# Nanobody design against Bradyrhizobium immunity protein 8

The target was immunity protein 8 of a polymorphic toxin system from Bradyrhizobium.

Target sequence: MNNKPTVARVPQVESMANFKITLARIEMISPNERGEDMGLTFRFDRDQTSFTLPIFLNSREFDDTEMVKVARSKLHDAFKQLYSQCEDWQLSDDERRELARLNVRPNTLVP

Starting nanobody, numbered sequentially along the chain: QVQLQESGGGLEQPGGSLRLSCATSGVDISNYLLGWYRQAPGKQRELVATFNYEGEANYADFVEGRFTISRDNAKNTVYLQMNGLRPEDTAVYYCHALVLDSYTLDADGYWGQGTQVTVSS

The two are predicted to dock like this:
């Protein structure tokens, strides 16, 4: 019998990997109803997670040469808030061990 | 070391044309977000055109279809074709290159020294 009774490889390694962050696009647009006339699109890549986020700025509020610094600051604030909102989504060590124990028995395919 | 050098500026009549070049070294421009900025006397430096990482061009509203940004990866060079020049286009034009990744996070990027464009009637 090829059954491993311990918590096999916990997928903690992904939490140690950094995202590759790139600035994919700068767009100068006609002002929207909030007066935003500039969009910066950031791309975030990691093995199992990839996404893009646009940040919209009002160019009247900053020097054009500062747009990346301003956009990064807005990203930081957004991520800080999202982290706080999602903090209890993290599995505890006990929950991780229990899920690993249950998956030793039946093969359950999840799409 | 990344270096950018603009050329192609000069004196032109209204309605005339100029082609600016930005020769780059120490970098593969296909890995950078590229742009042209301009600074008129007494004004802040403003974004004119960008060439996005995926090869799309974007322009400030004041360009009004008169300018075209392009690149030649084999020559490691970025261009700004300027047609229909107007006196308000008079400025120093700067080439800018930026990459942002998780380890270098250099929000300022790299600047050339600029090339003067003067449009006078």
């Amino acid at each position: 019998m090829n059954n491993k009774p311990t918590v096999a490889r916990v997928p903690q390694v992904e939490s140690m990997a950094n995202f590759k962050i790139t600035l994919a696009r700068i767009e100068m647009i006609s002002p929207n109803e909030r007066g935003e006339d500039m969009g910066l699109t950031f791309r975030f890549d990691r093995d199992q997670t990839s996404f893009t986020l646009p940040i919209f700025l009002n160019s009247r509020e900053f020097d054009d040469t500062e747009m990346v610094k301003v956009a990064r600051s807005k990203l930081h604030d957004a991520f800080k808030q999202l982290y706080s909102q999602c903090e209890d989504w993290q599995l505890s060590d006990d929950e991780r061990r229990e899920l690993a124990r249950l998956n030793v028995r039946p093969n359950t395919l999840v799409p | 070391q990344v270096q950018l050098q603009e050329s192609g500026g000069g004196l032109e009549q209204p309605g005339g044309s100029l082609r600016l070049s930005c020769a780059t070294s120490g970098v593969d421009i296909s890995n950078y977000l590229l742009g042209w900025y301009r600074q008129a006397p007494g004004k802040q430096r403003e974004l004119v055109a960008t060439f996005n990482y995926e090869g799309e061009a974007n322009y400030a509203d004041f360009v009004e279809g008169r300018f075209t940004i392009s690149r030649d990866n084999a020559k490691n060079t970025v261009y700004l074709q300027m047609n229909g020049l107007r006196p308000e286009d008079t400025a120093v034009y700067y080439c800018h290159a930026l990459v942002l990744d998780s380890y270098t996070l250099d929000a300022d990027g790299y600047w050339g020294q600029g090339t003067q464009v003067t449009v006078s009637s």

All structures and effects described here are model predictions, and none has been tested experimentally.

## CDR2 beside target Arg25

Following the replacement of Glu54 with Asp in CDR2, the nanobody was predicted to bind the target more tightly. Glu54 had only grazed target Ala24, whereas Asp54 formed a salt bridge with target Arg25. The shorter side chain probably placed the same negative charge in a better position. This candidate became the parent sequence, the basis for further replacements.

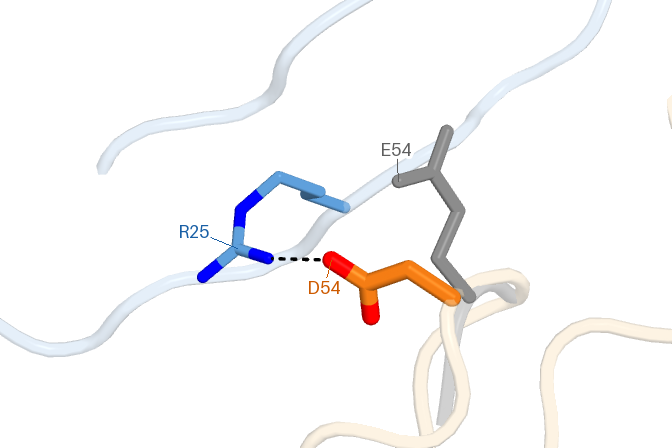
Glu54 to Asp beside target Arg25, with the old side chain in gray, the new one in orange and target residues in blue. Dashes in these pictures mark polar contacts in a single prediction; the text goes by what most predictions agree on, which may be fewer bonds.

## CDR3 between the target's strand and helix

The candidate with Ser102 to Arg and Ala107 to Ile was annotated as affinity-lowering in the prediction and was dropped. Arg102 still lay against target Lys20, but a hydrogen bond to the target backbone moved from Phe19 to Ile21. Ile107 added target Arg72 to the alanine's contacts with Val68 and Lys69. Positive charge beside a lysine or crowding at the helix could have been responsible.

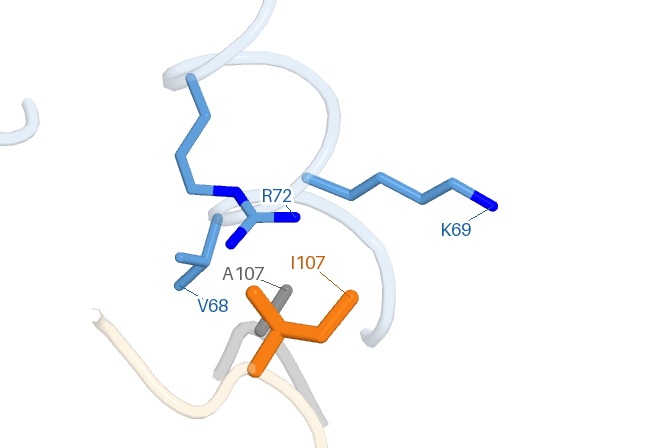
Ala107 to Ile beside target Val68, Lys69 and Arg72.

Tyr103 to Pro with Asp106 to Asn was evaluated for its effect on binding, and the computed call was neutral. Proline gave up the tyrosine's packing on target Asn18, and Asn106 lost a faint contact with target Arg72. Neither contact seemed essential, and the parent sequence stood.

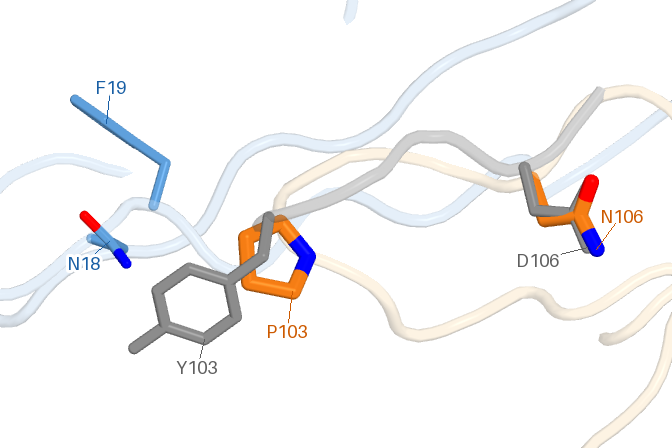
Tyr103 to Pro and Asp106 to Asn, with target Asn18 and Phe19.

Following Tyr59 to Phe in CDR2, with Asp101 to Asn and Tyr103 to Trp, predicted binding was about as tight as before, and none was kept. Phe59 skimmed target Met28 as tyrosine had. Asn101 gained packing on target Lys20, while Trp103 left target Asn18 and nanobody Ser102 lost its packing on Lys20, so gains and losses may have cancelled.

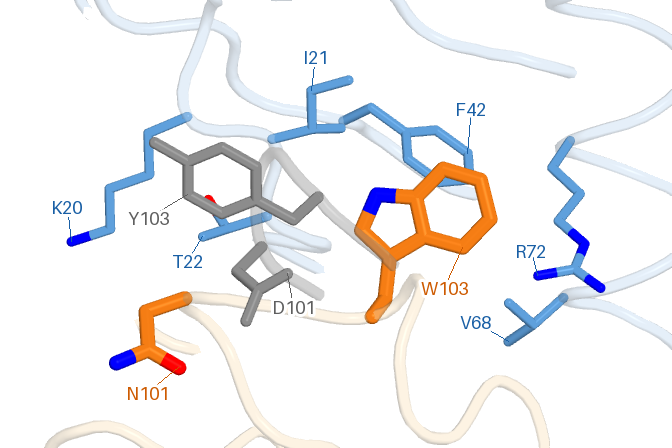
Tyr103 to Trp and Asp101 to Asn, with the old binder laid onto the new pose near target Lys20, Ile21 and Arg72.

Leu100 to Met was annotated as affinity-preserving in the model and was not adopted. Leucine had rested on target Leu23, whereas the more flexible methionine only brushed target residues 21 to 23. Nanobody Leu105 picked up the Leu23 contact, perhaps compensating.

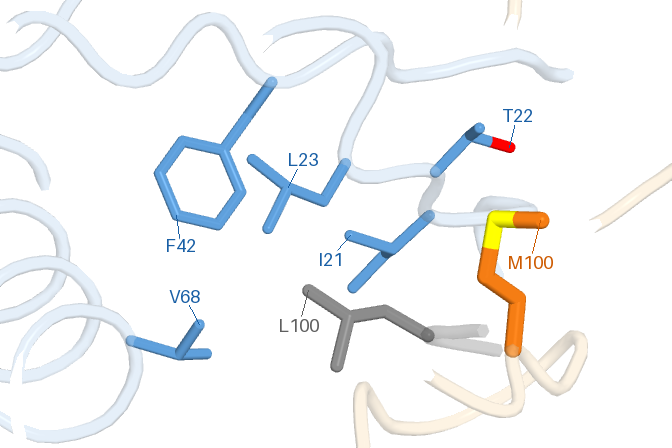
Leu100 to Met near target Ile21, Thr22 and Leu23.

For Leu100 to Phe with Ser102 to Gln, the computed call was neutral, leaving the parent sequence unchanged. The aromatic ring reached beyond target Leu23 to Ile21, Thr22 and Phe42. However, Gln102 lost the serine's hydrogen bond to the backbone of target Phe19, and nanobody Ala107 came off target Lys69. The broader hydrophobic contact brought no net gain in this pairing.

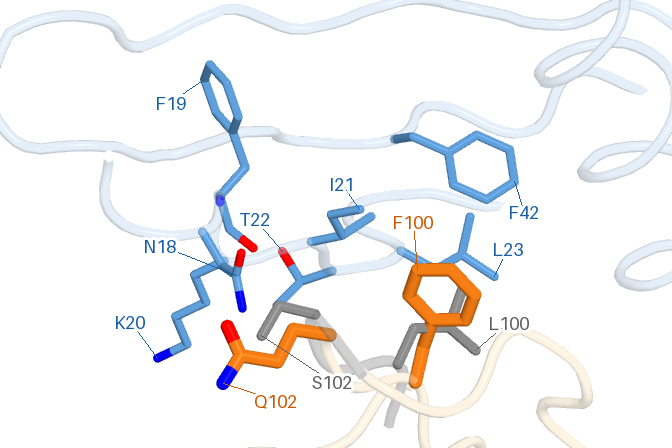
Leu100 to Phe and Ser102 to Gln along target residues 18 to 23 and Phe42.

## The three CDRs and the target strand

Following Tyr53 to Met in CDR2, with Tyr103 to Asp and Leu105 to Val in CDR3, the nanobody was expected to bind more tightly. Met53 retained only target Ala24 of the tyrosine's three partners, Asp103 had no stable contact, and Val105 packed on target Arg72 instead of Ile21. Meanwhile, nanobody Ser102 gained a main-chain hydrogen bond with target Ile21, and nanobody Asp108 a salt bridge with target Lys69. Smaller side chains may have let the loops settle, although no single replacement could be credited. All three entered the parent sequence.

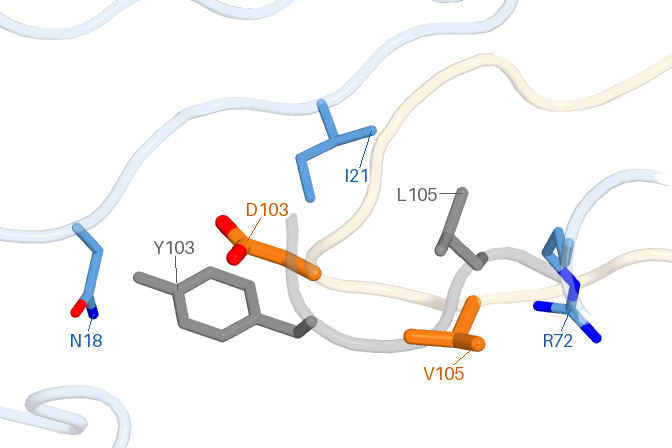
Leu105 to Val and Tyr103 to Asp, with target Asn18, Ile21 and Arg72.

Tyr32 to Ser in CDR1 was annotated as affinity-enhancing in the prediction and was carried forward. Neither residue made lasting contact with the target, and the salt bridge from nanobody Asp108 to target Lys69 disappeared. The contacts did not explain the gain.

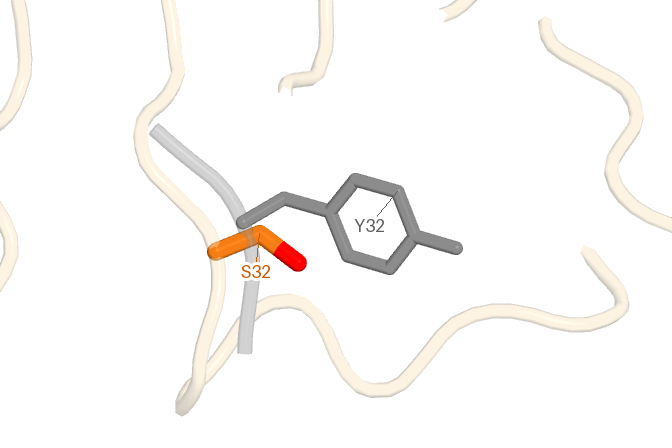
Tyr32 to Ser, with no target residue close enough to draw.

Ala57 to Ser in CDR2 with Ser102 to Tyr received a neutral computed call and was set aside. Position 57 stayed clear of the target. Tyr102 lay against target Lys20, which serine had only grazed, without evident benefit.

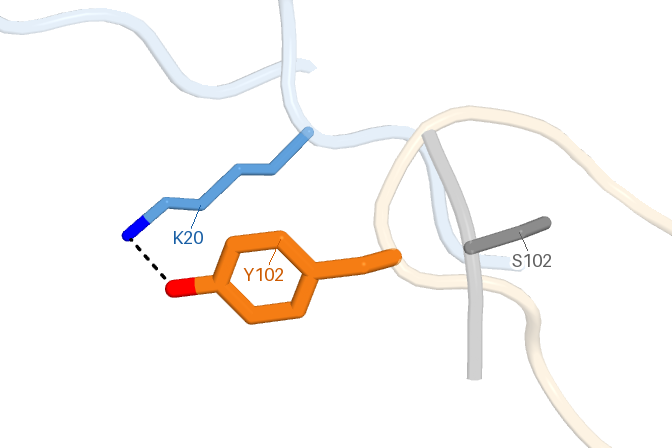
Ser102 to Tyr beside target Lys20.

Following Leu33 to Phe in CDR1, with Asp106 to Ile and Ala107 to Gly, predicted binding was far weaker, and the candidate was rejected. It could not be placed reliably on the target, so its contacts were unknown. Leu33 had fitted against target Leu23, Arg25 and Ile26, where a ring may have been too bulky. Losing the packing of Ala107 on target Val68 and Lys69, or the charge at 106, could also have mattered.

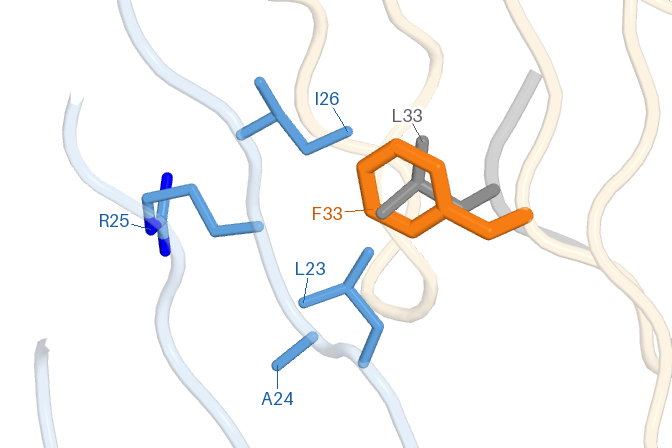
Leu33 to Phe beside target Leu23, Ala24, Arg25 and Ile26.

Ser102 to Tyr alone was annotated as affinity-preserving in the model and was not retained. This time the ring only skimmed target residues 19 to 21, suggesting that it had no firm seat there.

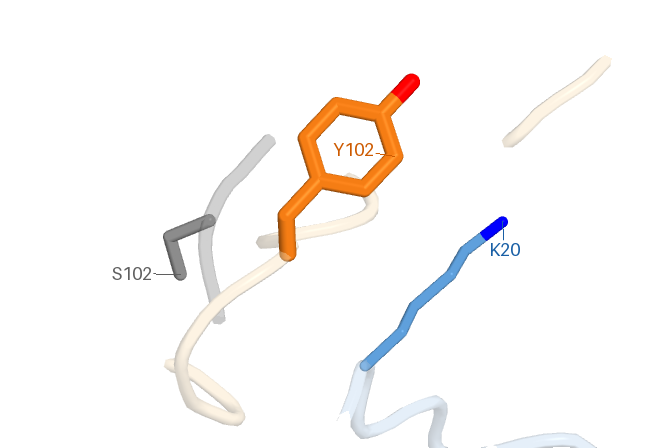
Ser102 to Tyr on its own, near target Lys20.

For Leu33 to Thr, Asn58 to Gln in CDR2 and Val105 to Pro, the computed call was strongly unfavorable, and the parent sequence stayed. Thr33 gained hydrogen bonds to the target backbone but stopped packing on target Arg25. Gln58 still bonded to the backbone of target Met28 but no longer packed on that residue. In the parent sequence, Val105 had by now settled against target residues 21 to 23 and Phe42, with its backbone bonded to target Arg72. Proline, which has no backbone NH to donate, lost all of this, a plausible but unisolated cause.

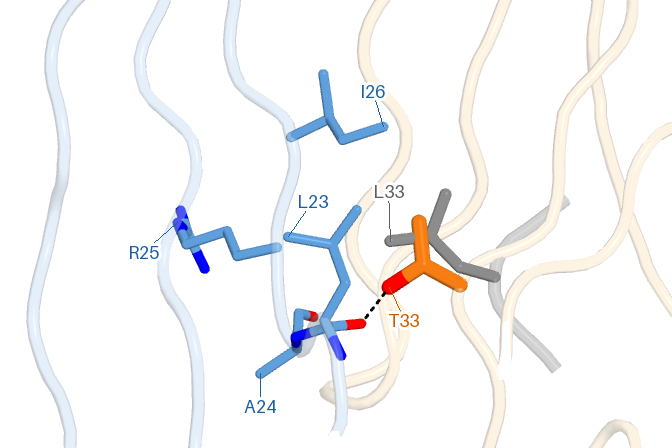
Leu33 to Thr beside target Leu23, Ala24, Arg25 and Ile26.

Following Ala57 to Ser with Asp101 to Ile in CDR3, the nanobody was predicted to bind more tightly, and both joined the parent sequence. Neither position held a contact before or after. Elsewhere, nanobody Leu98 gained packing on target Val68, and nanobody Val105 traded packing on target Ile21 for a main-chain hydrogen bond with it. The salt bridge from nanobody Glu56 to target Arg25 was lost, as was the contact of Ala107 with target Val68. An indirect effect on loop shape seemed plausible.

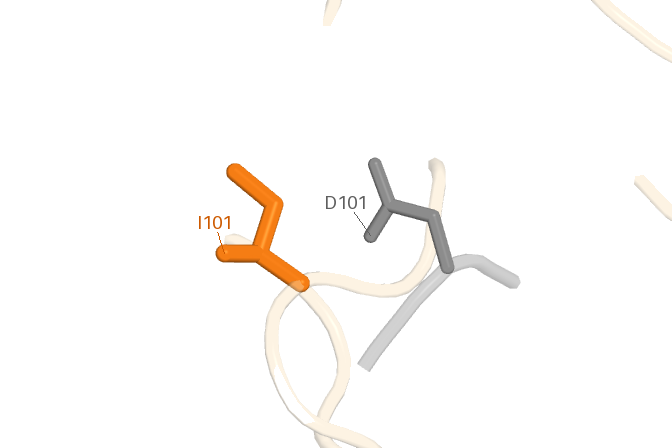
Asp101 to Ile, with the old binder laid onto the new pose and no target residue close enough to draw.

## CDR2 along target residues 24 to 28, and CDR3

Asn58 to Ile was annotated as strongly affinity-lowering in the prediction and was discarded. Asparagine had packed on target Glu27 and Met28 while hydrogen bonding to the Met28 backbone. With isoleucine, no trustworthy pose emerged. A branched, nonpolar side chain cannot supply that bond and probably fitted the site poorly.

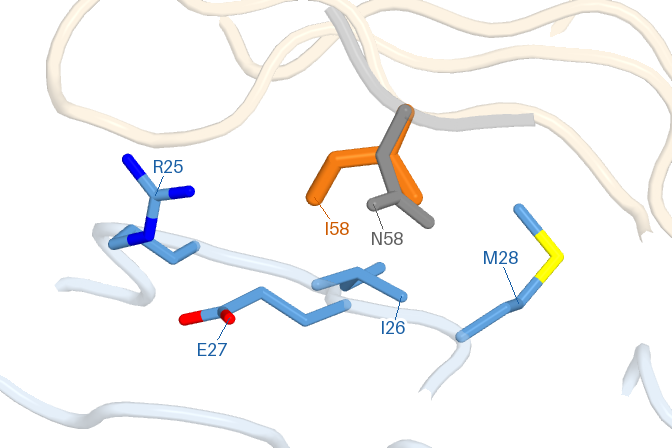
Asn58 to Ile, with the variant laid onto the earlier pose beside target Ile26, Glu27 and Met28.

Tyr59 to Ala with Asp106 to Thr drew a strongly unfavorable computed call and was not kept. Ala59 lost a light contact with target Met28, while Thr106, like aspartate, only grazed the target helix. The pose shifted, taking nanobody Leu33 off target Leu23 and Arg25, and framework Tyr37 off target Thr65. Since Phe59 and Asn106 had been tolerated, the ring at 59 or the side-chain shape at 106 may have supported the nanobody's own structure.

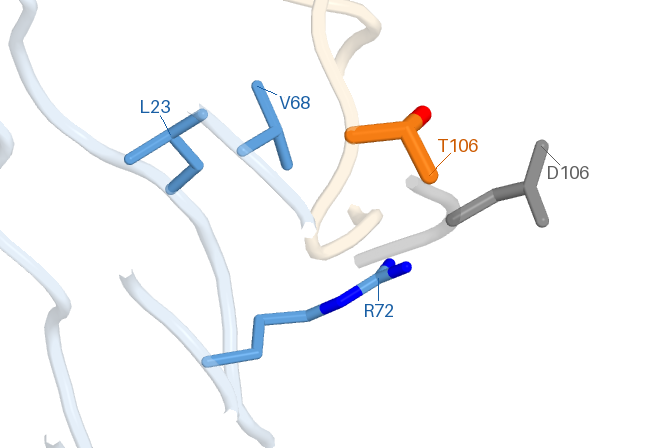
Asp106 to Thr near target Leu23, Val68 and Arg72.

Following Asp54 to Tyr with Thr104 to Tyr in CDR3, the nanobody was expected to bind far less tightly, and both were dropped. Tyr54 rested on target Ala24 in place of the salt bridge to Arg25. Nanobody Asn52 and Met53 lost their hydrogen bonds to the target backbone at Ile26 and Ala24, respectively, although Asn52 found a new one at Ala24. Tyr104 made only glancing contacts, so disruption of CDR2 was the likelier explanation.

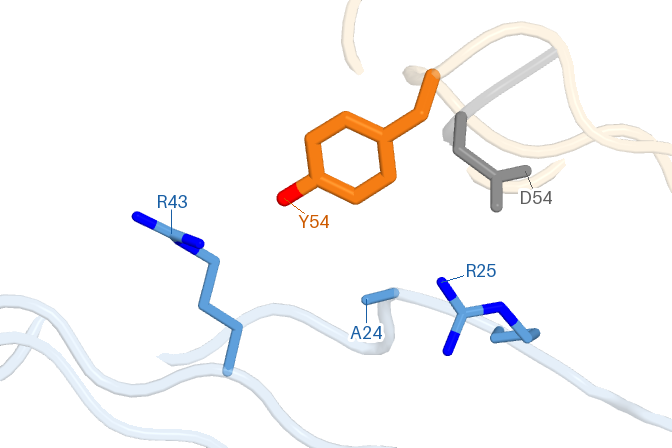
Asp54 to Tyr near target Ala24, Arg25 and Arg43.

The CDR2 candidate with Thr50 to Met and Glu56 to Asn was annotated as affinity-lowering in the model and was not adopted. Met50 still packed on target Ile26 but lacked the hydroxyl that had bonded to its backbone, and nanobody Met53 lost its main-chain bond to target Ala24. Asn56 gained a hydrogen bond to target Arg25, and nanobody Asn58 one to target Ile26, apparently without making up the loss.

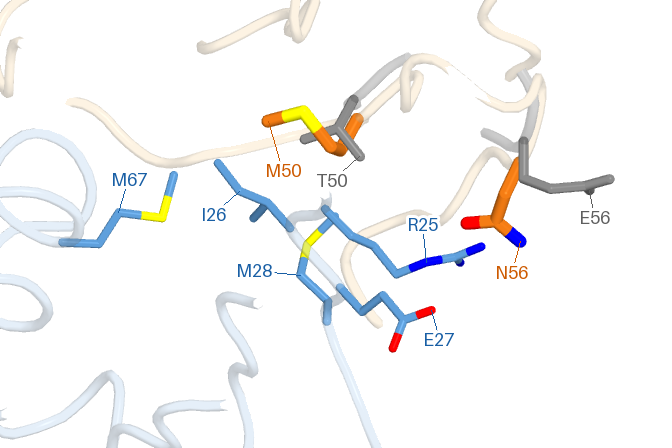
Thr50 to Met and Glu56 to Asn along target Arg25 to Met28.

For Asn58 to Thr, Asp103 to Phe and Asp106 to Glu, the computed call was strongly unfavorable, and none was retained. Thr58 bonded to the target backbone at Ile26 instead of Met28 and stopped packing on Met28. Phe103 kept the main-chain bond that Asp103 now made with target Ile21 and added packing on target Lys20, while Glu106 remained peripheral. Position 58 was the leading suspect, since every candidate that altered it had fared much worse.

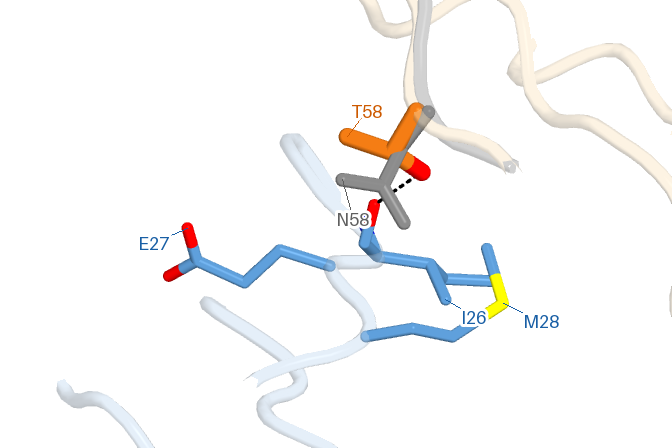
Asn58 to Thr beside target Ile26, Glu27 and Met28.

Following Asp103 to Tyr, which restored the starting residue, predicted binding was about as tight as that of the parent sequence, so aspartate stayed. Tyrosine regained packing on target Asn18 and kept the main-chain bond to target Ile21. The backbone appeared to matter more here than the side chain.

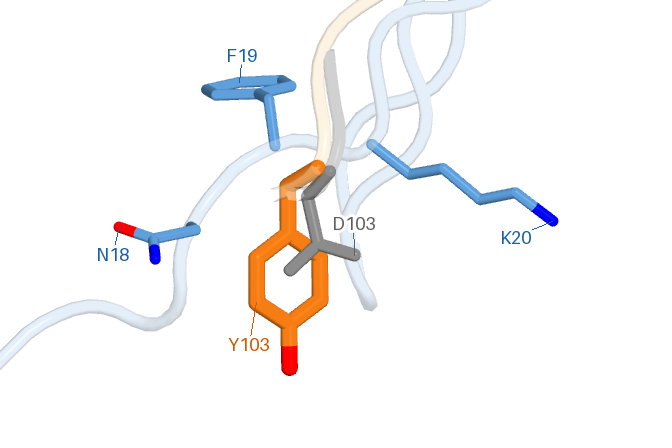
Asp103 to Tyr near target Asn18, Phe19 and Lys20.

## The resulting interface

The best design carried Tyr32 to Ser, Tyr53 to Met, Glu54 to Asp, Ala57 to Ser, Asp101 to Ile, Tyr103 to Asp and Leu105 to Val. It was predicted to bind far better than the starting nanobody, with moderate confidence in the modelled interface.

Best sequence: QVQLQESGGGLEQPGGSLRLSCATSGVDISNSLLGWYRQAPGKQRELVATFNMDGESNYADFVEGRFTISRDNAKNTVYLQMNGLRPEDTAVYYCHALVLISDTVDADGYWGQGTQVTVSS

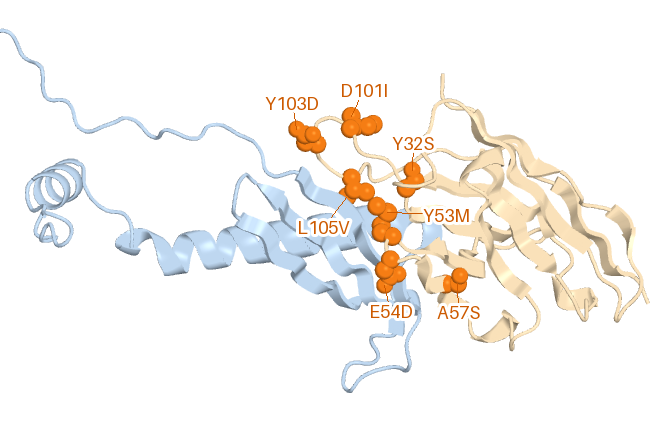
The whole final complex, with the target in pale blue, the binder in pale orange and side chains that differ from the start as orange spheres.

The predictions favored a binder that followed the backbone of target residues 21 to 28 with compact, well-placed side chains. In CDR2, this meant Asp54 for the charge of target Arg25, small polar Thr50 and Asn52 at target Ile26, the main chain of residue 53 at target Ala24, and Asn58 at target Met28.

Moderately sized hydrophobic residues suited the neighboring surface, with Leu33 on target Leu23 and Ile26, and Val105 on target Leu23 and Phe42. Nanobody Leu98 and Ala107 met the target helix, as did framework Tyr37, Arg45, Leu47 and Trp111, though only position 107 among these was varied. Positions 100 to 103 accepted varied side chains, but added bulk there brought no clear gain.

The predictions argued most directly against isoleucine at 58. Evidence from combined replacements also counted against other changes at 58, removing the acid at 54, the hydroxyl at 50 or the ring at 59, replacing Leu33 or Ala107, and placing arginine at 102 or proline at 105.